Scientist: The target is a helix-turn-helix domain-containing protein from Corynebacterium: MSKRTKRQYSFDTKMEILRRHKAGELKSDLAKEYGLSSPALINHWVWQVNKGGPDALRPKPKGRPKGSARPAPVTEEDK

The starting antibody Fv, numbered sequentially along each chain, is: VH: QVQLQESGPGLVAPSQSLSITCTVSGFSLTSIGVNWVRQPPGKGLEWLGMITLKGHTEYNSALKSRLSISKDNSKSQVFLKMNSLHTDDTARYYCARDGFNFFLYWGQGTTVTVSS VL: DIVLTQSPASLSASVGETVTITCRASGNIFEILAWYQQKQGKSPQLLVYYADNLADGVPSRFSGSGSGTQYSLKINSLQPDDFGSYYCQHDLDPYTFGGGTKLEIK

Here is the predicted structure of the unmutated complex.
């Protein structure tokens, strides 16, 4: 449906939401604060990071083949 | 070494209140939250509620009017209170460290019997 | 609100058999699903997190799979120590558990 436009969230916003959740904030509270359609969207971002690392949350660059992205180095805080 | 241990009253009369203490070690309550789960004899697991590292609480909606969770960070203790007990509240009560979508570390549980 | 429906509720099997336990979610849970084993008289123990990641120390004969609304726990070459109950779990503030599956060794 062309009239159904999904809100896009920047990479930095998604990472901040995930950081705040890991710091102890509820997904339901974060969804409310950032105007997310559902706390399930935060679960979707958790799933994306679990499958492809933090870079999975970035917008896809034009012309970049799938699978060429490299995961960011893991830090102590990133578990 | 992460450990959680529940301490409760054992036997409580109906209509009274239940108080259970979860004492934790190996992590700080300012860094990680705690969940409460119960299991009636011969039945499944029921999530009761949680307290986050910042002190925010969330409860099972069916029990919310009777539950209160609080903590004392300096004593490494989390408290579960349940009011207006029924015999159906007889269960083993567990605390578990929050793992952000799952529970890796559980206490051994404490049995509470609600009986006249 | 997400409801998790486990099946079967109980299962009998012989040592050496392969068994599969299922968990159906009432909506898409994006593989945010954990499996627990509980032996008689003991606390639950995490087996699988994020649908298919084995927790440390869990034997490789256990495996999780699934996506969307349908998830499974598979136990290859069933051992006597696998006797007990199995629970699936999802977290969408609140946490919720499936009804459980009791596995009895024939």

Colleague: Every structure and outcome here comes from computation, with nothing measured in an assay.

Scientist: True or false: heavy Thr52Leu + light Phe30Ile + light Asp91Thr is predicted to bind less tightly than the starting design.

Colleague: True, far less tightly, and it has no reliable pose. In the parent, heavy Thr52 hydrogen-bonds to the target's Gly24 backbone and touches Leu26, light Phe30 rests on His44, and light Asp91 forms a salt bridge with Lys27. Removing a hydroxyl, a ring and a charge together leaves the cause open.

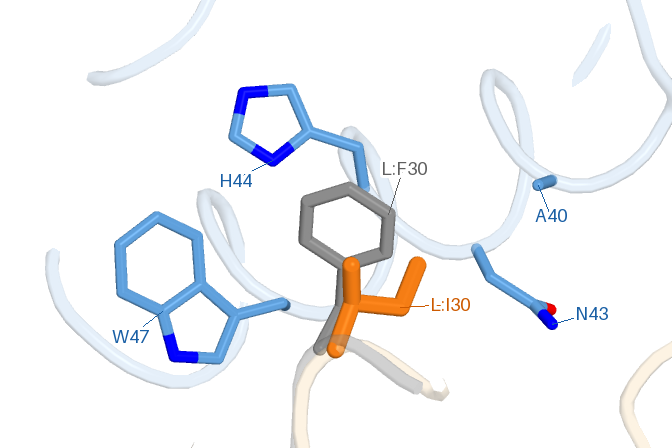
Light Phe30Ile is overlaid on the parent's pose near target Asn43, His44 and Trp47, with the old side chain gray, the new one orange and the target blue. Each close-up shows one of several predicted models, with close polar atoms joined by dashes; the text follows the consensus of the predictions, so the two can differ.

Scientist: How does light Ile32Tyr compare with the parent?

Colleague: It probably underperforms by a wide margin. Ile32, in CDR-L1, fits against Asn43 and Val46 on a target helix, whereas the tyrosine design finds no dependable placement. The long ring may be too bulky for that spot.

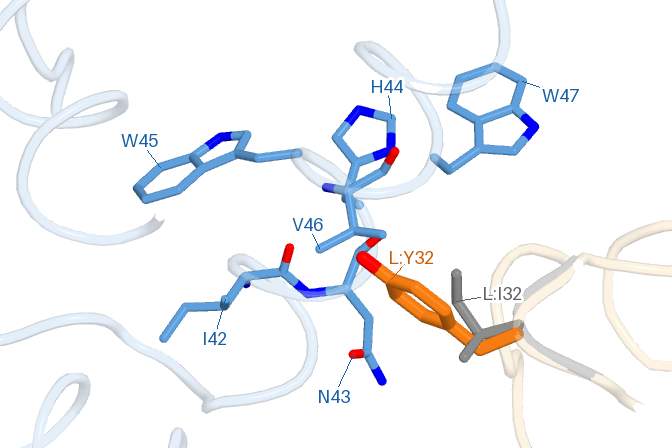
Light Ile32Tyr is overlaid on the parent's pose beside target Asn43, Val46 and Trp47.

Scientist: Any binding benefit from heavy Glu58Asp?

Colleague: No predicted benefit, and no harm. Glu58, in CDR-H2, grazes the target's Leu26, and aspartate sits more closely against it. Keeping the charge on a shorter side chain seems to matter little, so the parent stays.

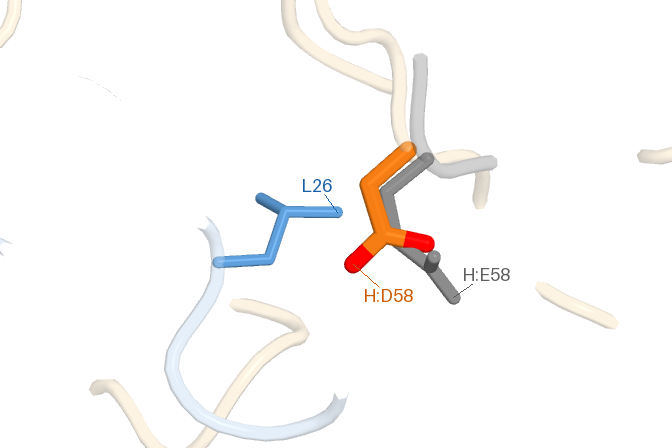
Heavy Glu58Asp is shown with target Leu26.

Scientist: True or false: heavy Glu58Asp + heavy Phe100Met + light Phe30Trp is expected to bind less tightly than the parent.

Colleague: False; it is predicted to bind more tightly and becomes the parent. Light Phe30 lies against the target's His44, while the broader tryptophan also covers Asn43 and Trp47. Heavy Met100 keeps phenylalanine's contacts with His21 and Lys22, and heavy Asp58 only brushes Leu26. The gain comes despite losing light Asp52's salt bridge to Lys51 and heavy Leu53's contact with Ala23. Tryptophan's extra coverage is a plausible reason, though it isn't tested alone.

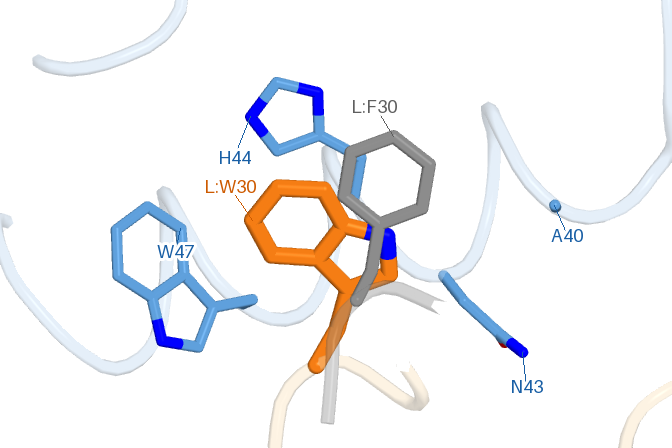
Light Phe30Trp is shown against target Asn43, His44 and Trp47.

Scientist: Evaluate heavy Leu104His against the parent.

Colleague: It probably underperforms. Neither residue at this CDR-H3 position touches the target consistently, although light Asp93 loses its contact with the target's Leu26. The local contacts don't explain the drop; perhaps leucine supports the loop's shape.

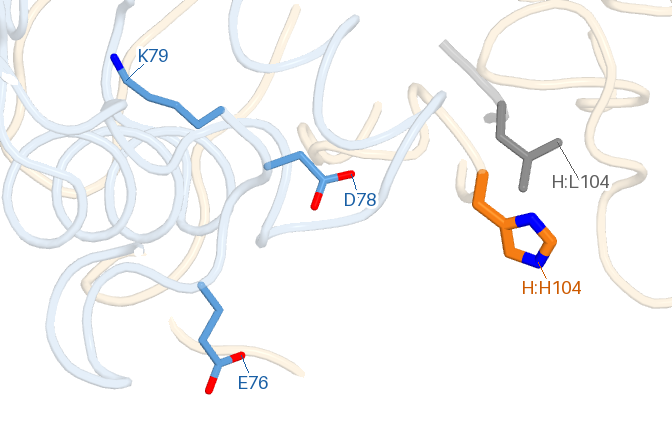
Heavy Leu104His is shown with target Glu76, Asp78 and Lys79.

Scientist: Does binding gain anything from heavy Thr52His + heavy Asp98Tyr + heavy Tyr105Lys + light Asp91Arg?

Colleague: No, the set is a large predicted liability, with no trustworthy pose. Arginine puts a positive charge where light Asp91 pairs with the target's Lys27, which could be repulsive. Histidine adds bulk where heavy Thr52 meets Leu26. Heavy Asp98 and Tyr105 have no lasting target contacts, but changing them could disturb CDR-H3.

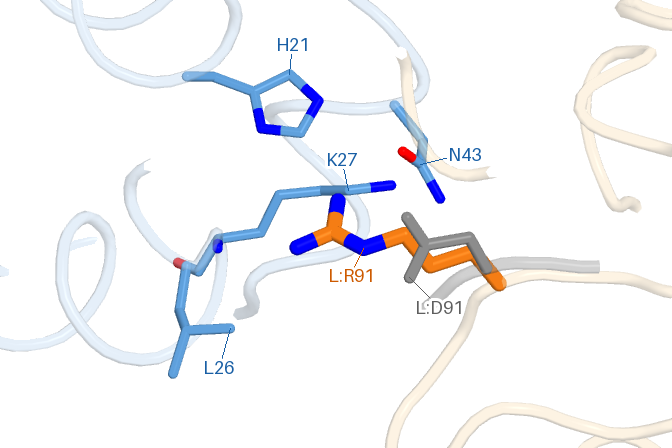
Light Asp91Arg is overlaid on the parent's pose near target Lys27 and Asn43.

Scientist: True or false: heavy Leu53Arg + heavy Arg97Trp + heavy Asn101Leu weakens predicted binding.

Colleague: True, greatly, and the pose becomes uncertain. In the parent, heavy Leu53 lies on the target's Gly24, heavy Asn101 skims His21, Lys27 and Asn43, and heavy Arg97 makes no regular contact. A charge may suit the Gly24 surface poorly, or the new hydrophobic residues may reshape CDR-H3.

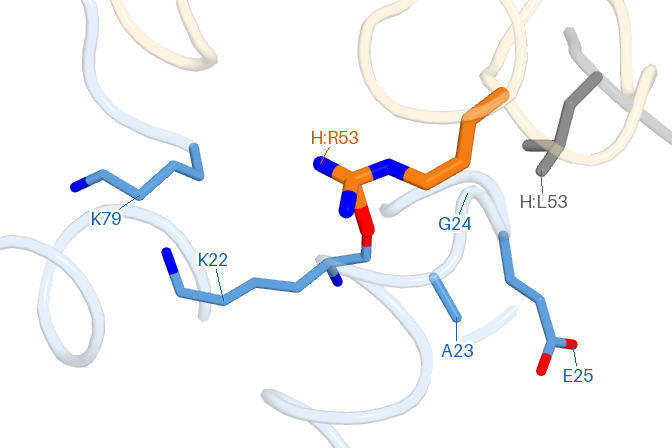
Heavy Leu53Arg is shown near target Ala23, Gly24 and Glu25.

Scientist: How does heavy Arg97Asp + heavy Met100Thr + heavy Phe102Lys + heavy Phe103Arg fare against the parent?

Colleague: It probably does far worse, and no convincing complex emerges. Of these CDR-H3 residues, only Met100 steadily touches the target, at His21 and Lys22, and threonine may be too short to replace it. Reversing a charge and swapping two aromatics for cations could also upset the loop.

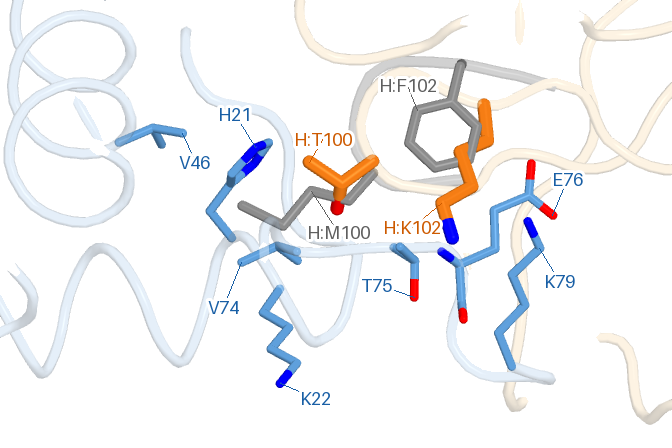
Heavy Met100Thr and Phe102Lys are overlaid on the parent's pose, with target residues including His21, Lys22 and Glu76.

Scientist: Any benefit from heavy Lys54Leu + heavy Tyr105Phe + light Glu31Gly?

Colleague: None; predicted binding weakens. Heavy Lys54 forms a salt bridge with the target's Glu25, albeit near the like-charged Arg20, while leucine rests on Gly24 instead. Light Glu31 pairs with Lys51 and hydrogen-bonds to Trp47, which glycine merely grazes. Heavy position 105 stays out of steady contact.

The pose shifts, adding heavy-chain contacts at Ala23 and Gly24 but losing others, including heavy His56's hydrogen bond to Asp29. The lost charge pairs are a likely cost.

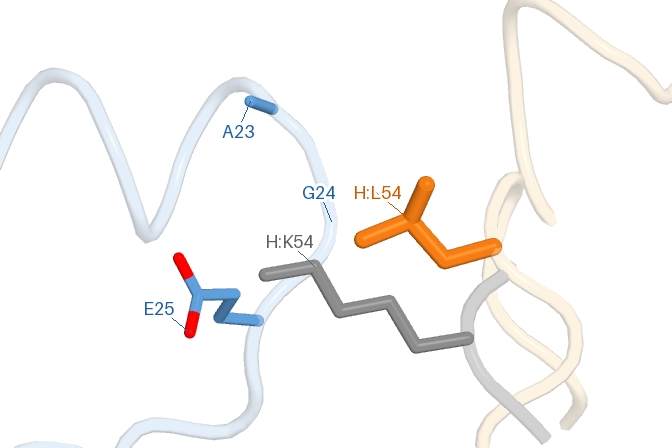
Heavy Lys54Leu is shown beside target Ala23, Gly24 and Glu25.

Scientist: True or false: heavy Thr52Ser + heavy Leu53Phe + light Asn53Arg + light Pro94Tyr is modelled as a weaker binder than the parent.

Colleague: False; it is modelled as stronger and becomes the parent. Heavy Leu53 covers the target's Gly24, while phenylalanine spreads across Ala23, Gly24 and Glu25. Glycine leaves the backbone exposed, which may suit a flat ring. Heavy Ser52 keeps the Leu26 contact, light Arg53 just reaches Asn50, and light Tyr94, like the proline, has no stable contact.

Elsewhere, light Tyr50 settles on Val46 and Asn50, and light Leu92 gains a backbone hydrogen bond to Lys27, while light Asp93 loses its bonds to the Lys27 and Ser28 backbone. The credit belongs to the set.

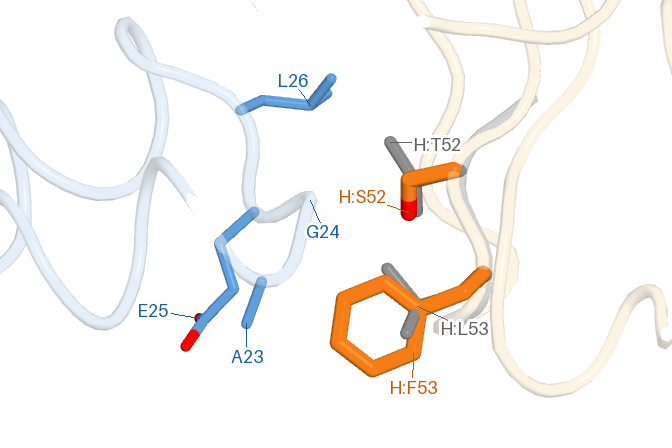
Heavy Leu53Phe and Thr52Ser are shown along target Ala23, Gly24, Glu25 and Leu26.

Scientist: Evaluate heavy Phe53Ala against the parent.

Colleague: It probably falls far short. With the ring gone, alanine hardly reaches the target's Ala23 and Gly24 and no longer meets Glu25. This single mutation shows that the design depends on the phenylalanine, presumably for covering that turn.

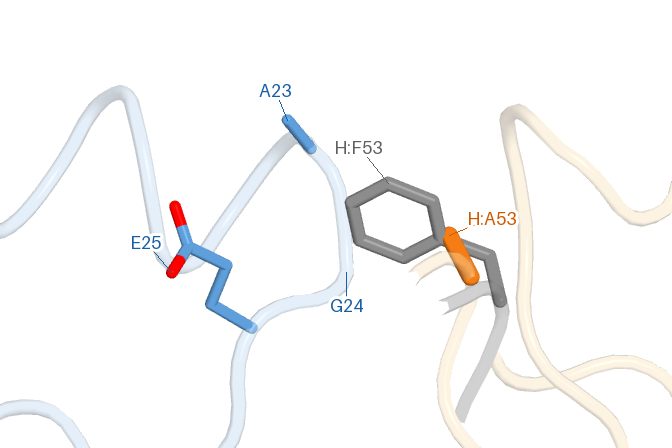
Heavy Phe53Ala is shown beside target Ala23, Gly24 and Glu25.

Scientist: Is there a binding benefit from heavy Lys54Arg + light Tyr50Asn + light Arg53Asn?

Colleague: No, the predicted loss is large. Heavy Arg54 preserves the salt bridge with the target's Glu25. But light Asn50 gives up tyrosine's packing on the target's Val46 and only grazes its Asn50, and light Asn53 loses arginine's faint contact there. The pose moves, and light Leu92's bond to Lys27 disappears. Losing the CDR-L2 ring seems the likeliest cause.

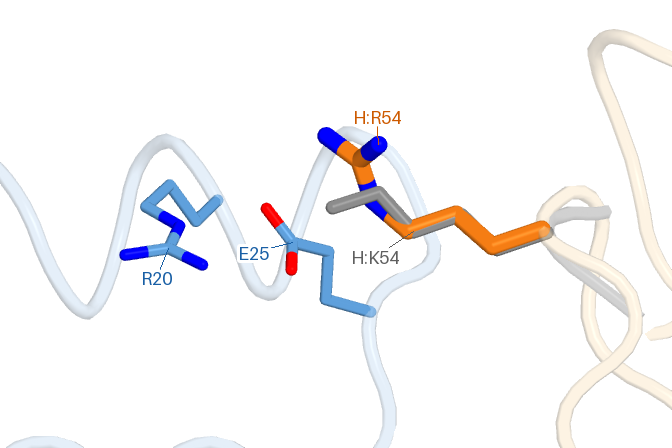
Heavy Lys54Arg is shown with target Arg20 and Glu25.

Scientist: True or false: heavy Ser31Val + heavy Ser52Gly + heavy Phe102Glu + heavy Leu104Arg should bind less tightly than the parent.

Colleague: True, far less tightly in the prediction, with no settled pose. Glycine removes the side chain that heavy Ser52 places on the target's Leu26, while heavy Ser31 only skims Ala23. Heavy Phe102 and Leu104 lack steady target contacts, so charges there may act through CDR-H3's structure.

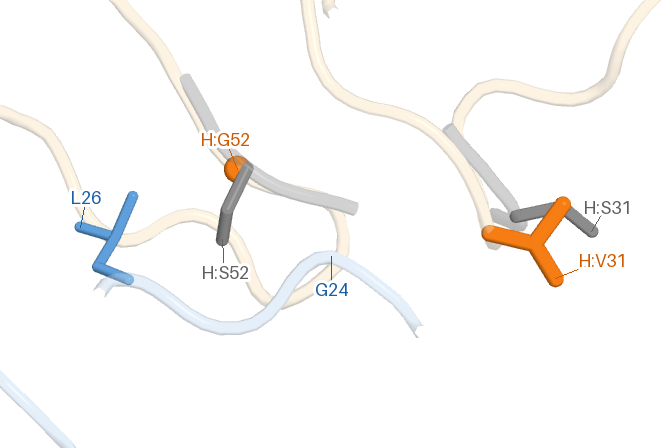
Heavy Ser52Gly and Ser31Val are overlaid on the parent's pose near target Gly24 and Leu26.

Scientist: How does heavy Lys54Leu + heavy Thr57Asn + heavy Leu104Tyr + light Asp91Gln compare with the parent?

Colleague: It probably underperforms badly, and its placement is unreliable. Neutral side chains cannot replace the salt bridges from heavy Lys54 to the target's Glu25 and from light Asp91 to Lys27. That may explain it, though heavy Thr57, which brushes Leu26, and heavy Leu104 change too.

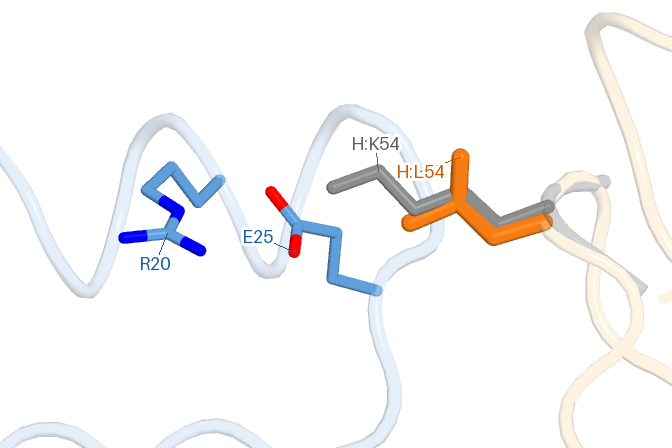
Heavy Lys54Leu is overlaid on the parent's pose near target Arg20 and Glu25.

Scientist: Any binding benefit from heavy Asp98Asn?

Colleague: Neither benefit nor harm is predicted, and the parent stays. Asp98 has no persistent target contact, and the similarly sized asparagine only grazes Gly24. The charge appears dispensable.

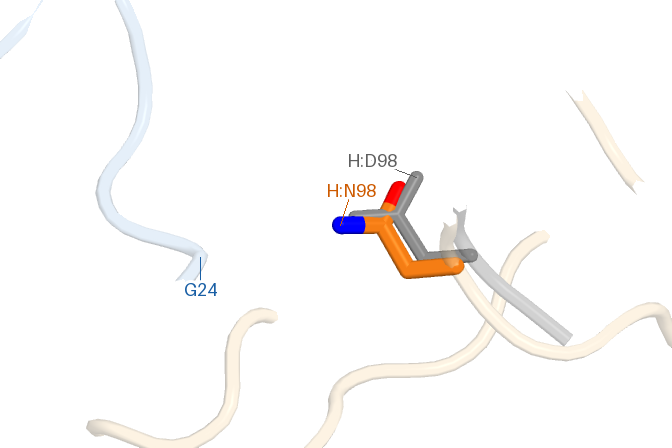
Heavy Asp98Asn is shown near target Gly24.

Scientist: True or false: heavy Ser31Asp + heavy Asp58Ser + light Arg53Met + light Leu92Met lowers predicted affinity.

Colleague: False; predicted binding is roughly equal, so none is kept. Heavy positions 31 and 58 still skim the target's Ala23 and Leu26, respectively, and light Met53 drops a marginal contact with Asn50. Light Met92 keeps leucine's contact with Ala40 but loses Pro39 and the backbone bond to Lys27. These positions seem tolerant, unless the effects cancel.

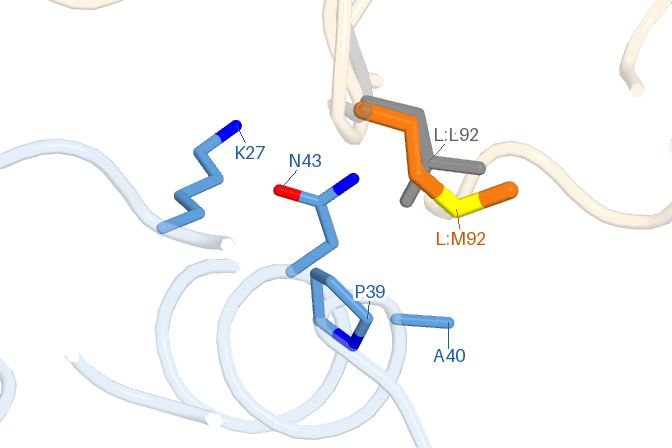
Light Leu92Met is shown with target Lys27, Pro39, Ala40 and Asn43.

Scientist: Evaluate heavy Met50Gln against the parent.

Colleague: It probably outperforms the parent, and it is kept. Both side chains lie against the target's Leu26, but with glutamine present, heavy Asp58 gains a hydrogen bond to Ser28. A polar residue of similar length may preserve the packing while helping that neighbor into position.

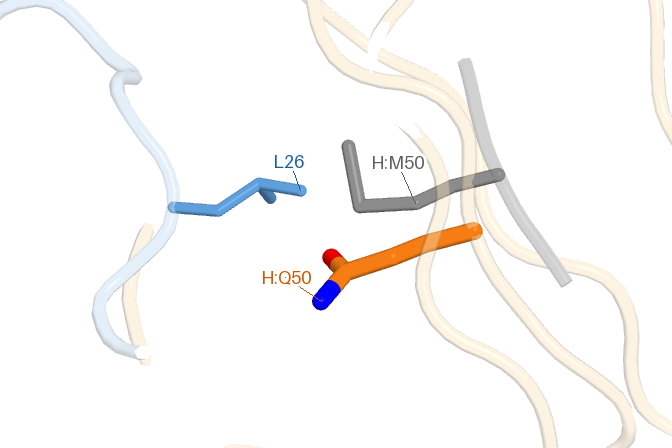
Heavy Met50Gln is shown against target Leu26.

Scientist: Which design is best overall?

Colleague: That one, which has a confidently modelled interface and is predicted to bind far better than the start. It carries heavy Met50Gln + Thr52Ser + Leu53Phe + Glu58Asp + Phe100Met and light Phe30Trp + Asn53Arg + Pro94Tyr.

Its sequence is: VH: QVQLQESGPGLVAPSQSLSITCTVSGFSLTSIGVNWVRQPPGKGLEWLGQISFKGHTDYNSALKSRLSISKDNSKSQVFLKMNSLHTDDTARYYCARDGMNFFLYWGQGTTVTVSS VL: DIVLTQSPASLSASVGETVTITCRASGNIWEILAWYQQKQGKSPQLLVYYADRLADGVPSRFSGSGSGTQYSLKINSLQPDDFGSYYCQHDLDYYTFGGGTKLEIK

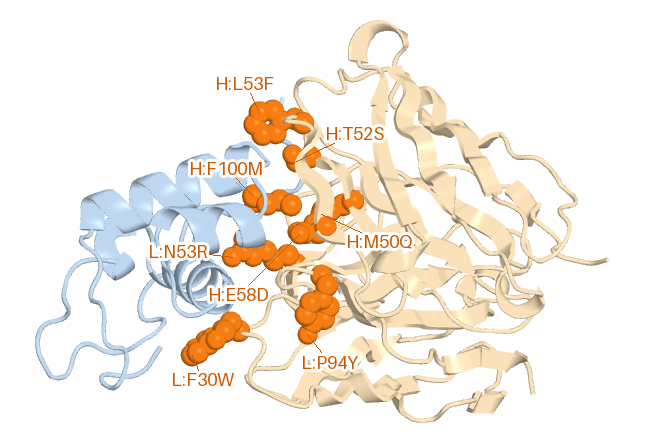
The final complex is shown with the target pale blue, the binder pale orange and the side chains that differ from the start as orange spheres.

Scientist: What does this target want from a binder?

Colleague: The predictions favor a CDR-H2 that covers the target's turn from Ala23 to Leu26, with phenylalanine at heavy 53, and glutamine at heavy 50 and a small serine at heavy 52 against Leu26. Heavy His56 and Asp58 add hydrogen bonds to Asp29 and Ser28, and heavy Met100 covers His21 and Lys22. Along the target helix from Pro39 to Lys51, they favor aromatic rings at light 30 and 50, around a compact isoleucine at light 32.

They also favor keeping the charge pairs: heavy Lys54 with Glu25, light Glu31 with Lys51, and light Asp91 with Lys27. That evidence is less direct, since those positions change only alongside others.

The clearest things to avoid are alanine at heavy 53 and tyrosine at light 32. Replacing heavy Leu104 or extensively rewriting CDR-H3 also looks risky, even where the loop makes no steady contact with the target.